Editing a minibinder against a Cytophagales RNA methyltransferase

The target is an RNA methyltransferase from Cytophagales: MLTNKQIKLINSLHSKKGRKENDLFLVEGEKSLLELLKSDFTVDFFLLNEVHVSLADQISQQSKAPIYFLDAESIQKLSTLVNNQIGLAVVQQKKFPPFIIQDRYTIVLDGIRDPGNLGTIIRICDWYGFKQLVLSEDCTEFYNPKVIISTMGSFSRIEFTYVDLPTFFKEHPEYKKIGAVLNGENIHHYQFPDKGFIILGNESNGIREEIMESLDERITIPAFGEAESLNVGISTAVIADNLKRFILS

The starting binder is a helical protein of 90 residues: MGVLEEISELIKKVKDPEKKQLYRTMYYVFKGIKDGQLKNREVAVRLLSQIKESAIELGSKKAEKILDKYIKKIKDPEGYEEFLKEIRKE

Predicted starting complex, target first:
């Protein structure tokens, strides 16, 4: 049976503080739970709706973690989501020390604060094979429940680190610092260097001035219409696609 | 009296919310076996064994007795086939 201590634990994981203090996070919903089972994350326990015994069967075939059953109302009360009457898992956070950049290109985020945008970017990283993500310390938390659900399972395949970007860039002088900005070189004619960081900035303010000053290159997705800007998740996808097309050409 | 009917009677009579939740969990696992939603015998044994640990913690001797009986039966492949025939008639 789910204990009062476990209930208090789950509720504490609704906040960033509780997640950090316990080194745990929540994975919610059927899609995310099934993707979690394919990963190397360590699950402390599952909480499932008692009527979804078929899902319990699937989970038990791939995990030894305990499964606790509750009714739909009780699941929803413990959930961070507007609608989750299916289940959740309490999962151990991963750390990646030492964080060693392995790919020729890495996505770097400066001040991404919207959980939906971060989740979309994580999905795009997974889609285009960017296995590592570097975030400034003021970005939204990777293990935020809204981020996790927005990745549609891609959270389980992406390594990440939070860094002071100026310090991180000094540690990687061999990587060109390429900022996605409004006044850069047209991406369609840009000659991508052998190694680089693709830097995307805050939804409202763009890349910080301090970081702008450290850029080696500036690139722009050309506008053919009247829109003032693109969503940062969409911009990430367009840049990733152009980069991969360039490499394969 | 079949296992699902027996558990249903426990649910009707129990006043302790934690024991009631235990009995509902038992009900849905056995019903999942009956309905073919829980197909793996070893998984069924594992889930019922976890529920038995909870029954011990809550002090429900009635739940312990039911779970001991059916865990033993389901562990044996021939007993499992006999159990499936019986529960599908409920």
């Amino acid at each position: 049976m789910l204990t009062n201590k476990q209930i208090k634990l789950i509720n504490s994981l609704h906040s960033k503080k509780g997640r950090k203090e316990n080194d745990l996070f929540l994975v919610e919903g059927e899609k995310s739970l099934l993707e979690l089972l394919k990963s190397d994350f360590t699950v402390d326990f599952f909480l499932l709706n008692e009527v979804h015994v078929s899902l319990a069967d699937q989970i038990s075939q791939q995990s030894k973690a305990p499964i606790y059953f509750l009714d739909a109302e009780s699941i929803q009360k413990l959930s961070t989501l507007v609608n989750n009457q299916i289940g959740l898992a309490v999962v151990q956070q991963k750390k990646f020390p030492p964080f060693i950049i392995q790919d020729r290109y890495t996505i770097v985020l400066d001040g991404i604060r919207d959980p939906g945008n971060l989740g979309t970017i994580i999905r795009i990283c997974d889609w285009y094979g960017f296995k590592q993500l570097v975030l400034s310390e003021d970005c939204t938390e990777f293990y935020n429940p809204k981020v996790i659900i927005s990745t549609m399972g891609s959270f389980s395949r992406i390594e990440f680190t939070y860094v002071d970007l100026p310090t991180f860039f000094k540690e990687h002088p061999e990587y060109k610092k390429i900022g996605a900005v409004l006044n850069g070189e047209n991406i369609h004619h840009y000659q991508f260097p052998d190694k680089g960081f693709i830097i995307l900035g805050n939804e409202s303010n763009g890349i910080r001035e301090e970081i702008m000053e450290s850029l080696d290159e500036r690139i722009t997705i050309p506008a053919f219409g009247e829109a003032e800007s693109l969503n940062v998740g969409i911009s990430t996808a367009v840049i990733a696609d152009n980069l991969k097309r360039f490499i394969l050409s | 009296m079949g296992v699902l009917e027996e558990i249903s009677e426990l649910i009707k009579k129990v006043k302790d919310p934690e024991k009631k939740q235990l009995y509902r969990t038992m009900y849905y696992v056995f019903k999942g076996i009956k309905d073919g939603q829980l197909k793996n015998r070893e998984v069924a044994v594992r889930l019922l064994s976890q529920i038995k640990e909870s029954a011990i913690e809550l002090g429900s001797k009635k739940a312990e007795k039911i779970l001991d009986k059916y865990i033993k039966k389901i562990k044996d492949p021939e007993g499992y086939e006999e159990f499936l025939k019986e529960i599908r008639k409920e």

The site on the target includes a helix (V53 to Q61), a strand (I67, F69, L70) and nearby loop residues, among them M1, E50 and V51. From the binder's second helix, R24 forms a salt bridge with target E50, T25 rests on target F69, and Y28 lies against target E50 and V51. Binder L38, in a loop, meets target V53. From the binder's third helix, V43 and R46 reach target S60, L47 touches target F69, Q50 hydrogen-bonds to the target strand, and S54 and L58 sit against target M1.

All structures and binding outcomes here are computed predictions, not measurements. Every edit is to the binder, and each variant is built from and compared with the best design so far.

Would T25→P with I33→L tighten or loosen the grip on the target? Tighten it greatly, the prediction says, and both edits are carried forward. Proline rests on target F69 as threonine did, and its nonpolar ring may suit that aromatic side chain better, although proline often strains a helix. Binder position 33 has no lasting contact before or after. New hydrogen bonds join the backbone of binder K39 to target D57, and binder R46 to target S60. Neither edit can be credited alone.

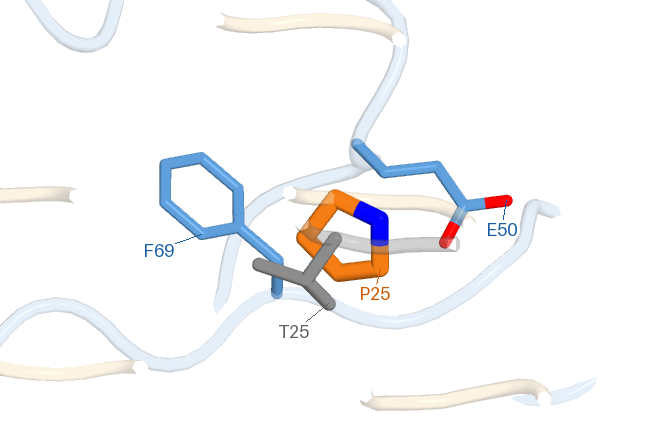
T25→P beside target E50 and F69, with the old side chain in gray, the new one in orange and target residues in blue. In every panel, a dashed line is a polar contact in that particular model; the text goes by what most predictions agree on, which may be fewer bonds.

Would R24→Y with Q37→W disrupt binding to the target? Yes, predicted binding is badly disrupted, and the edits are dropped. The variant cannot be placed reliably on the target, so only the old contacts offer clues. Tyrosine lacks the charge that paired binder R24 with target E50, a plausible cost. Tryptophan also adds bulk where binder Q37 only grazed target V53, S54 and D57.

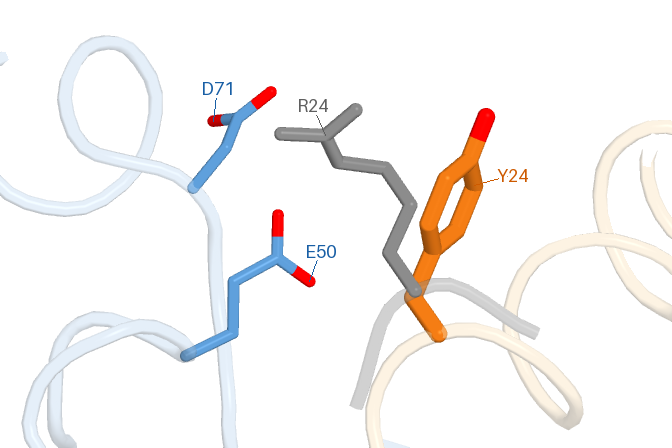
R24→Y near target E50 and D71.

What does R46→H with E57→D do to binding? It weakens predicted binding, so neither edit is kept. Binder R46 hydrogen-bonded to target S60, including its backbone, whereas the shorter histidine hardly reaches it. Losing those bonds probably outweighs any relief from removing a positive charge near target K64. Binder position 57 gives up only a faint touch on target M1.

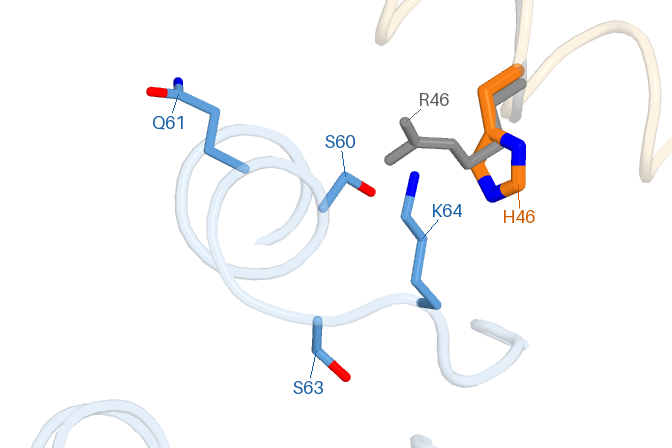
R46→H with target S60, Q61, S63 and K64.

True or false: a variant with R24→Y and V43→I binds about as well as the best design so far? False; it is predicted to bind far worse, finds no dependable placement, and is discarded. Binder V43 sat against target D57 and S60, where isoleucine might crowd the helix. Both variants with tyrosine at 24 fare very poorly, which points toward the lost salt bridge to target E50 without proving it.

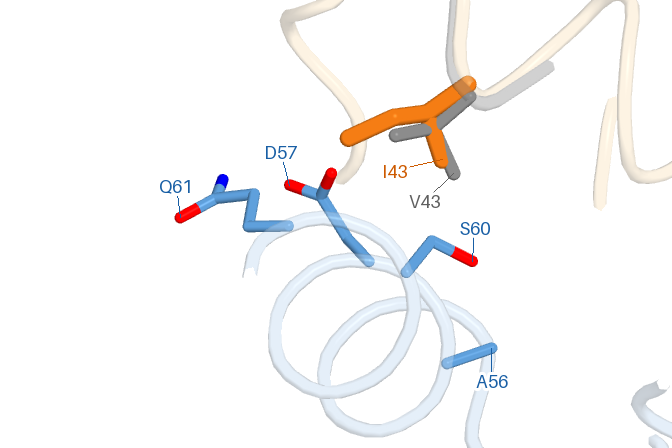
V43→I facing target A56, D57, S60 and Q61.

Would P25→I with R46→M tighten or loosen the grip? Loosen it sharply in the prediction, leaving no clear bound arrangement, so the edits are set aside. Isoleucine puts a branched side chain where the compact proline met target F69. Methionine is long, but cannot donate hydrogen bonds to target S60 as arginine's side chain can. Either change could be responsible.

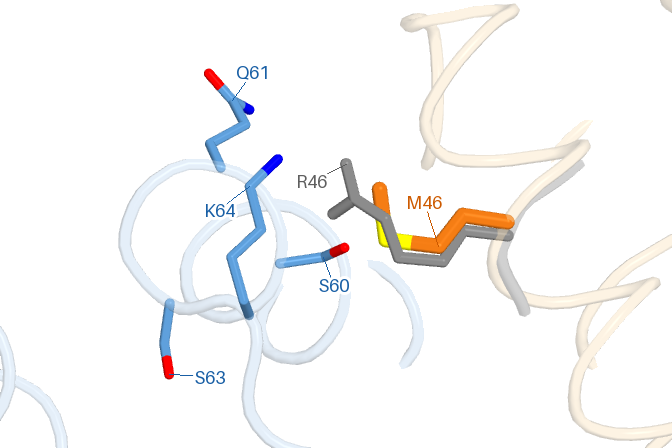
R46→M near target S60 and K64, with the variant laid onto the earlier design's pose.

Would P25→I with Q50→H disrupt binding? Yes, modelled binding suffers severely, and the best design so far stands. The new contacts are too uncertain to read. Binder Q50 hydrogen-bonded to the backbone of target I67, and a stiffer histidine may miss that geometry. Proline's fit on target F69 is also removed again, so the harm cannot be assigned to histidine.

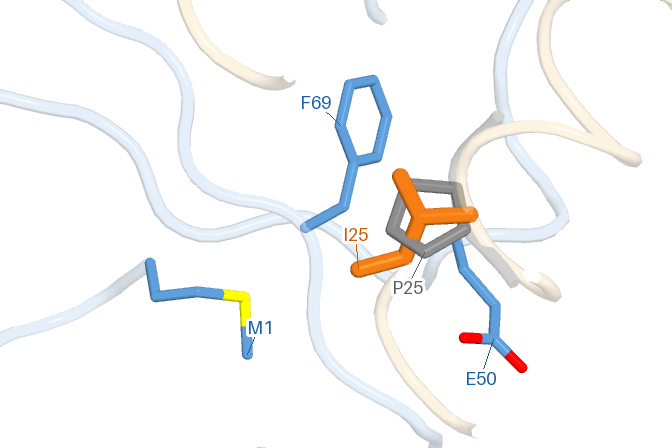
P25→I beside target M1, E50 and F69.

What does E18→D with L38→E do to binding? It greatly weakens predicted binding, with no convincing complex, and is not kept. Binder E18 lay against target M1, and binder L38 against target V53 and D57. Glutamate at 38 would bring a negative charge beside both a nonpolar valine and an acidic aspartate, which makes it the likelier culprit.

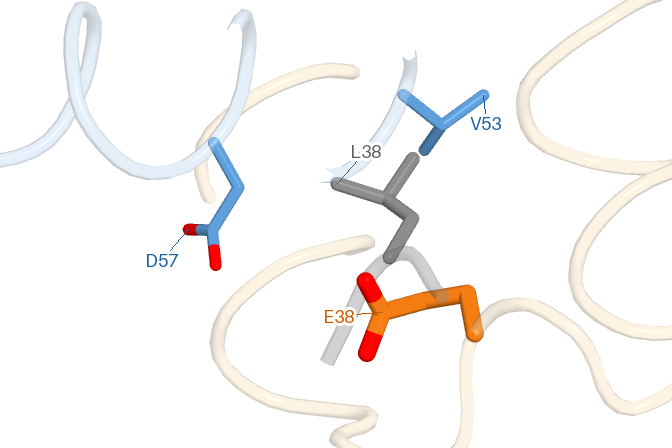
L38→E next to target V53 and D57.

True or false: P25→I with Y28→F leaves binding about unchanged? False; computed binding is far worse, and the variant, which has no trustworthy placement, is dropped. Phenylalanine retains the ring that binder Y28 laid against target E50 and V51, but lacks its hydroxyl. Every variant with isoleucine at 25 has fallen steeply, suggesting that a nonpolar side chain is not enough there and that proline's shape matters. Each, however, carries a second interface edit.

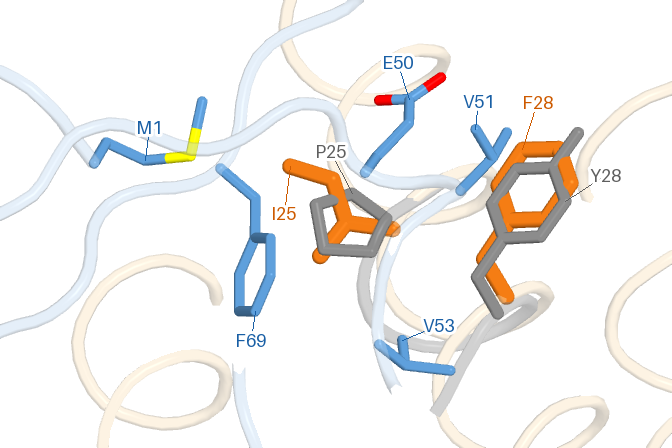
Y28→F and P25→I with target M1, E50, V51, V53 and F69.

Would Q21→Y with R46→E tighten or loosen the grip? Loosen it a great deal, by prediction, so neither edit stays. No reliable complex emerges. Glutamate at 46 could in principle attract target K64, but it is shorter than arginine and cannot donate the same hydrogen bonds to target S60. Tyrosine may also be too bulky where binder Q21 met target M1.

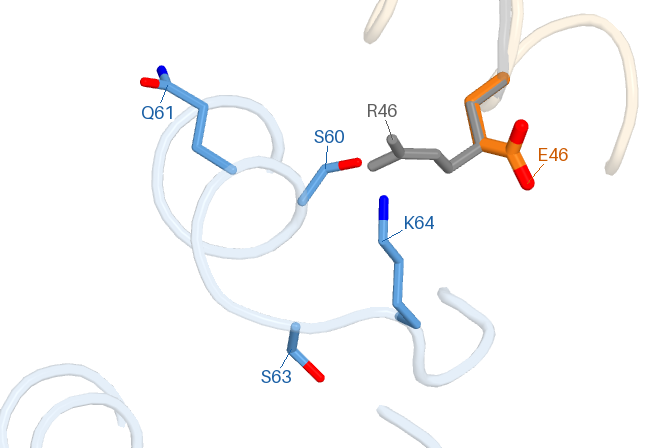
R46→E near target S60 and K64, with the variant laid onto the earlier design's pose.

Would E18→W with V43→A disrupt binding? Yes, binding is expected to weaken, and the edits are left behind. Tryptophan lies against target M1 as glutamate did. Alanine keeps valine's contact with target D57 but loses target S60, perhaps leaving that spot underfilled. Binder N40 now meets target Q61 and binder L47 meets target A56, so added contacts need not mean a better design.

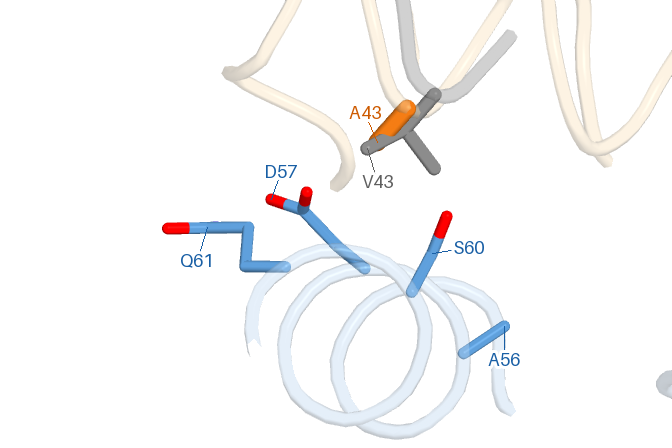
V43→A facing target A56, D57, S60 and Q61.

What does Q37→E with A63→G do to binding? It strengthens predicted binding, and this variant becomes the best design so far. Glutamate at binder position 37 only skims target V53, S54 and D57, just as glutamine did. Position 63, in the binder's fourth helix, has no stable target contact in either form. The contacts do not explain this gain.

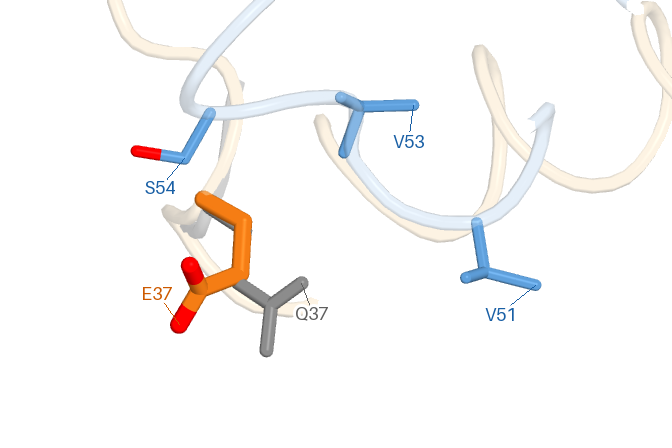
Q37→E near target V51, V53 and S54.

True or false: a variant with E18→D and I74→M binds about as well as the best design so far? False; it is modelled to bind worse and is dropped. Either acid at binder position 18 just brushes target M1, and binder position 74 makes no steady contact. Methionine might disturb the binder's own packing, but the interface shows no cause.

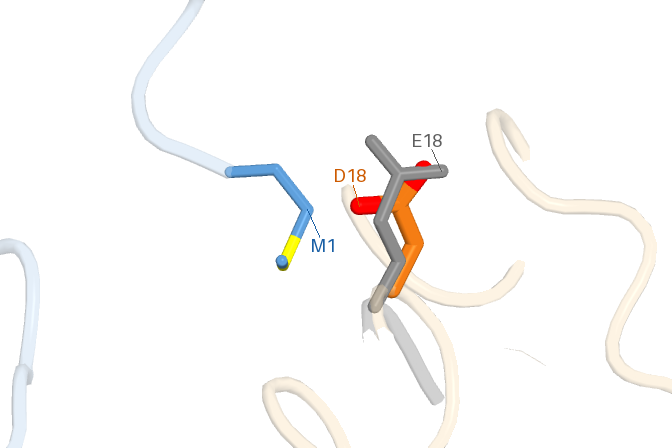
E18→D beside target M1.

Would R24→A with Y28→K tighten or loosen the grip? Loosen it drastically in the prediction, with no credible placement, so both edits are rejected. Binder R24 by now forms salt bridges with target E50 and D71, and alanine can make neither. Lysine offers a positive charge nearby but removes the aromatic ring that covered target E50 and V51. It apparently cannot make up for the combined loss.

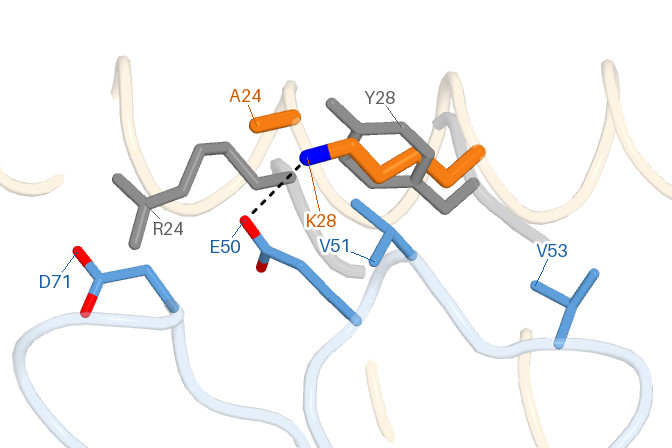
Y28→K and R24→A with target E50, V51, V53 and D71.

Would E18→D with E78→K disrupt binding? No, predicted binding looks about the same, and the best design so far is retained. Aspartate keeps the glancing contact with target M1, while the charge reversal in the binder's fifth helix has no lasting partner on the target. Binder Q50 stops resting on target P66, at no evident cost.

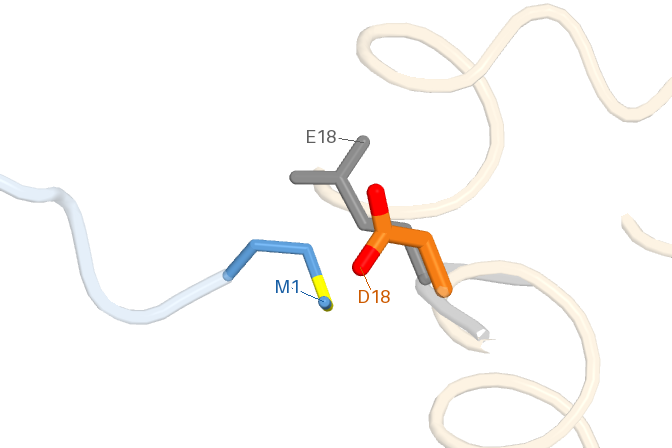
E18→D shown with target M1.

What does E18→D with V29→L do to binding? It strengthens computed binding, and both edits are carried forward. Binder V29 scarcely reached target V53; leucine, one carbon longer, settles against it, and binder L38 also gains contact with that valine. Aspartate at 18 still only grazes target M1 and has not accompanied a gain before, so better nonpolar cover of target V53 is the likelier explanation.

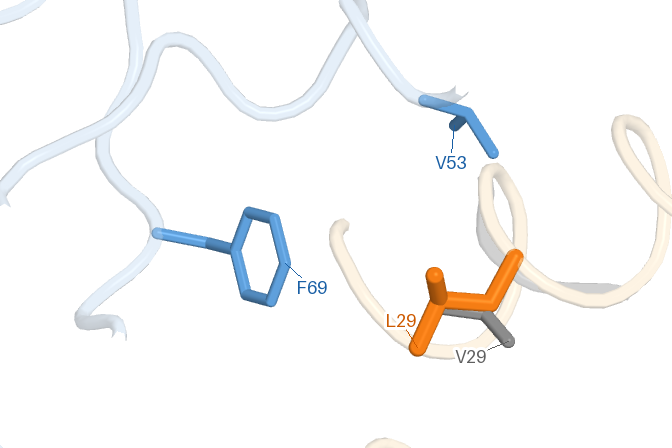
V29→L next to target V53 and F69.

True or false: Q21→E with L58→G leaves binding about unchanged? True, the prediction puts the two designs about level, and the edits are not adopted. Both old side chains leaned on target M1. Glutamate only brushes target M1 and L70, and glycine loses the contact. Meanwhile binder L29 picks up target F69 and binder L47 picks up target I67. Either these gains compensate or the lost packing contributes little.

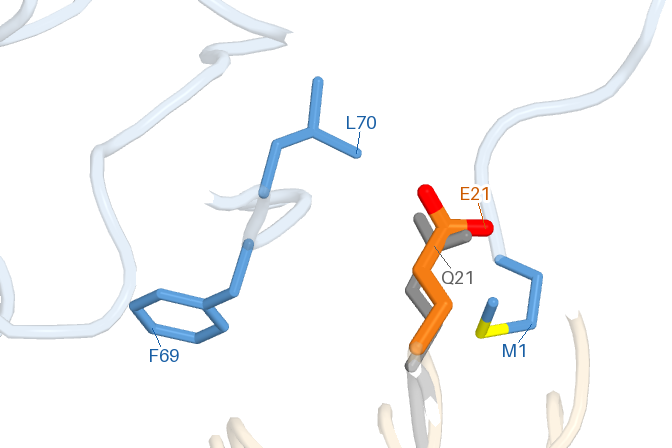
Q21→E near target M1, F69 and L70.

Would D18→L with R24→L tighten or loosen the grip? Loosen it, according to the prediction, so the variant is dropped. Leucine at 24 still lies against target E50 but forfeits the salt bridges to target E50 and D71, suggesting that packing alone is insufficient. Leucine at 18 hardly touches target M1, like aspartate before it. Binder Q21 also slips off target M1, and binder R46 comes near the like charge of target K64.

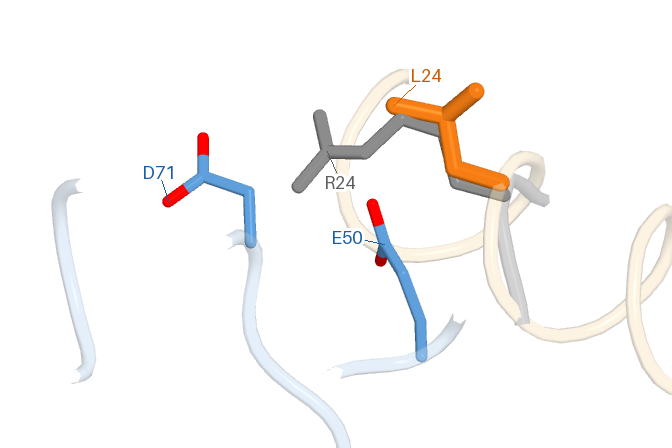
R24→L beside target E50 and D71.

The best design overall carries E18→D, T25→P, V29→L, I33→L, Q37→E and A63→G. It is predicted to bind far better than the start, with a confidently modelled interface.

Its sequence is: MGVLEEISELIKKVKDPDKKQLYRPMYYLFKGLKDGELKNREVAVRLLSQIKESAIELGSKKGEKILDKYIKKIKDPEGYEEFLKEIRKE

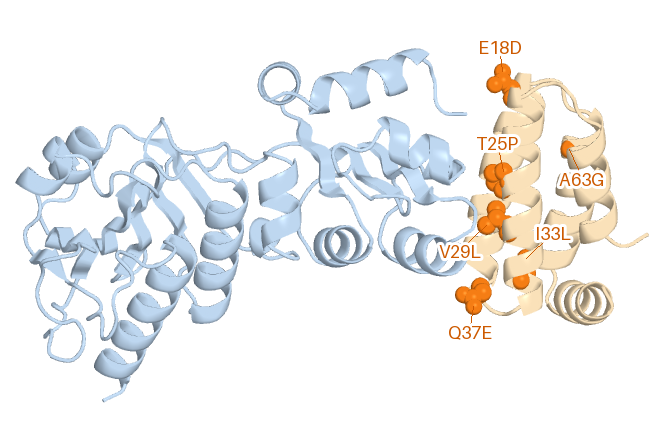
The whole final complex, with the target in pale blue, the binder in pale orange and side chains that differ from the start as orange spheres.

For this target, the predictions favor a nonpolar patch flanked by polar anchors, though paired edits make each preference an inference. In the patch, binder P25 and L47 cover target F69, leucines at binder positions 29 and 38 cover target V53, and binder Y28 lays its ring on target E50 and V51. On one side, binder position 24 favors a long, positive arginine for target E50 and D71. On the other, valine at binder 43 fits against the target helix, and arginine at binder 46 hydrogen-bonds to target S60. Further hydrogen bonds run from the backbone of binder K39 to target D57, and from binder Q50 and S54 to the backbones of target I67 and M1.

Binder positions 21 and 58 appear more forgiving, at least of glutamate and glycine together. The predictions argue against replacing either anchoring arginine, trading the proline for isoleucine, or putting an acid at binder 38, and less clearly against changing binder Y28, V43 or Q50.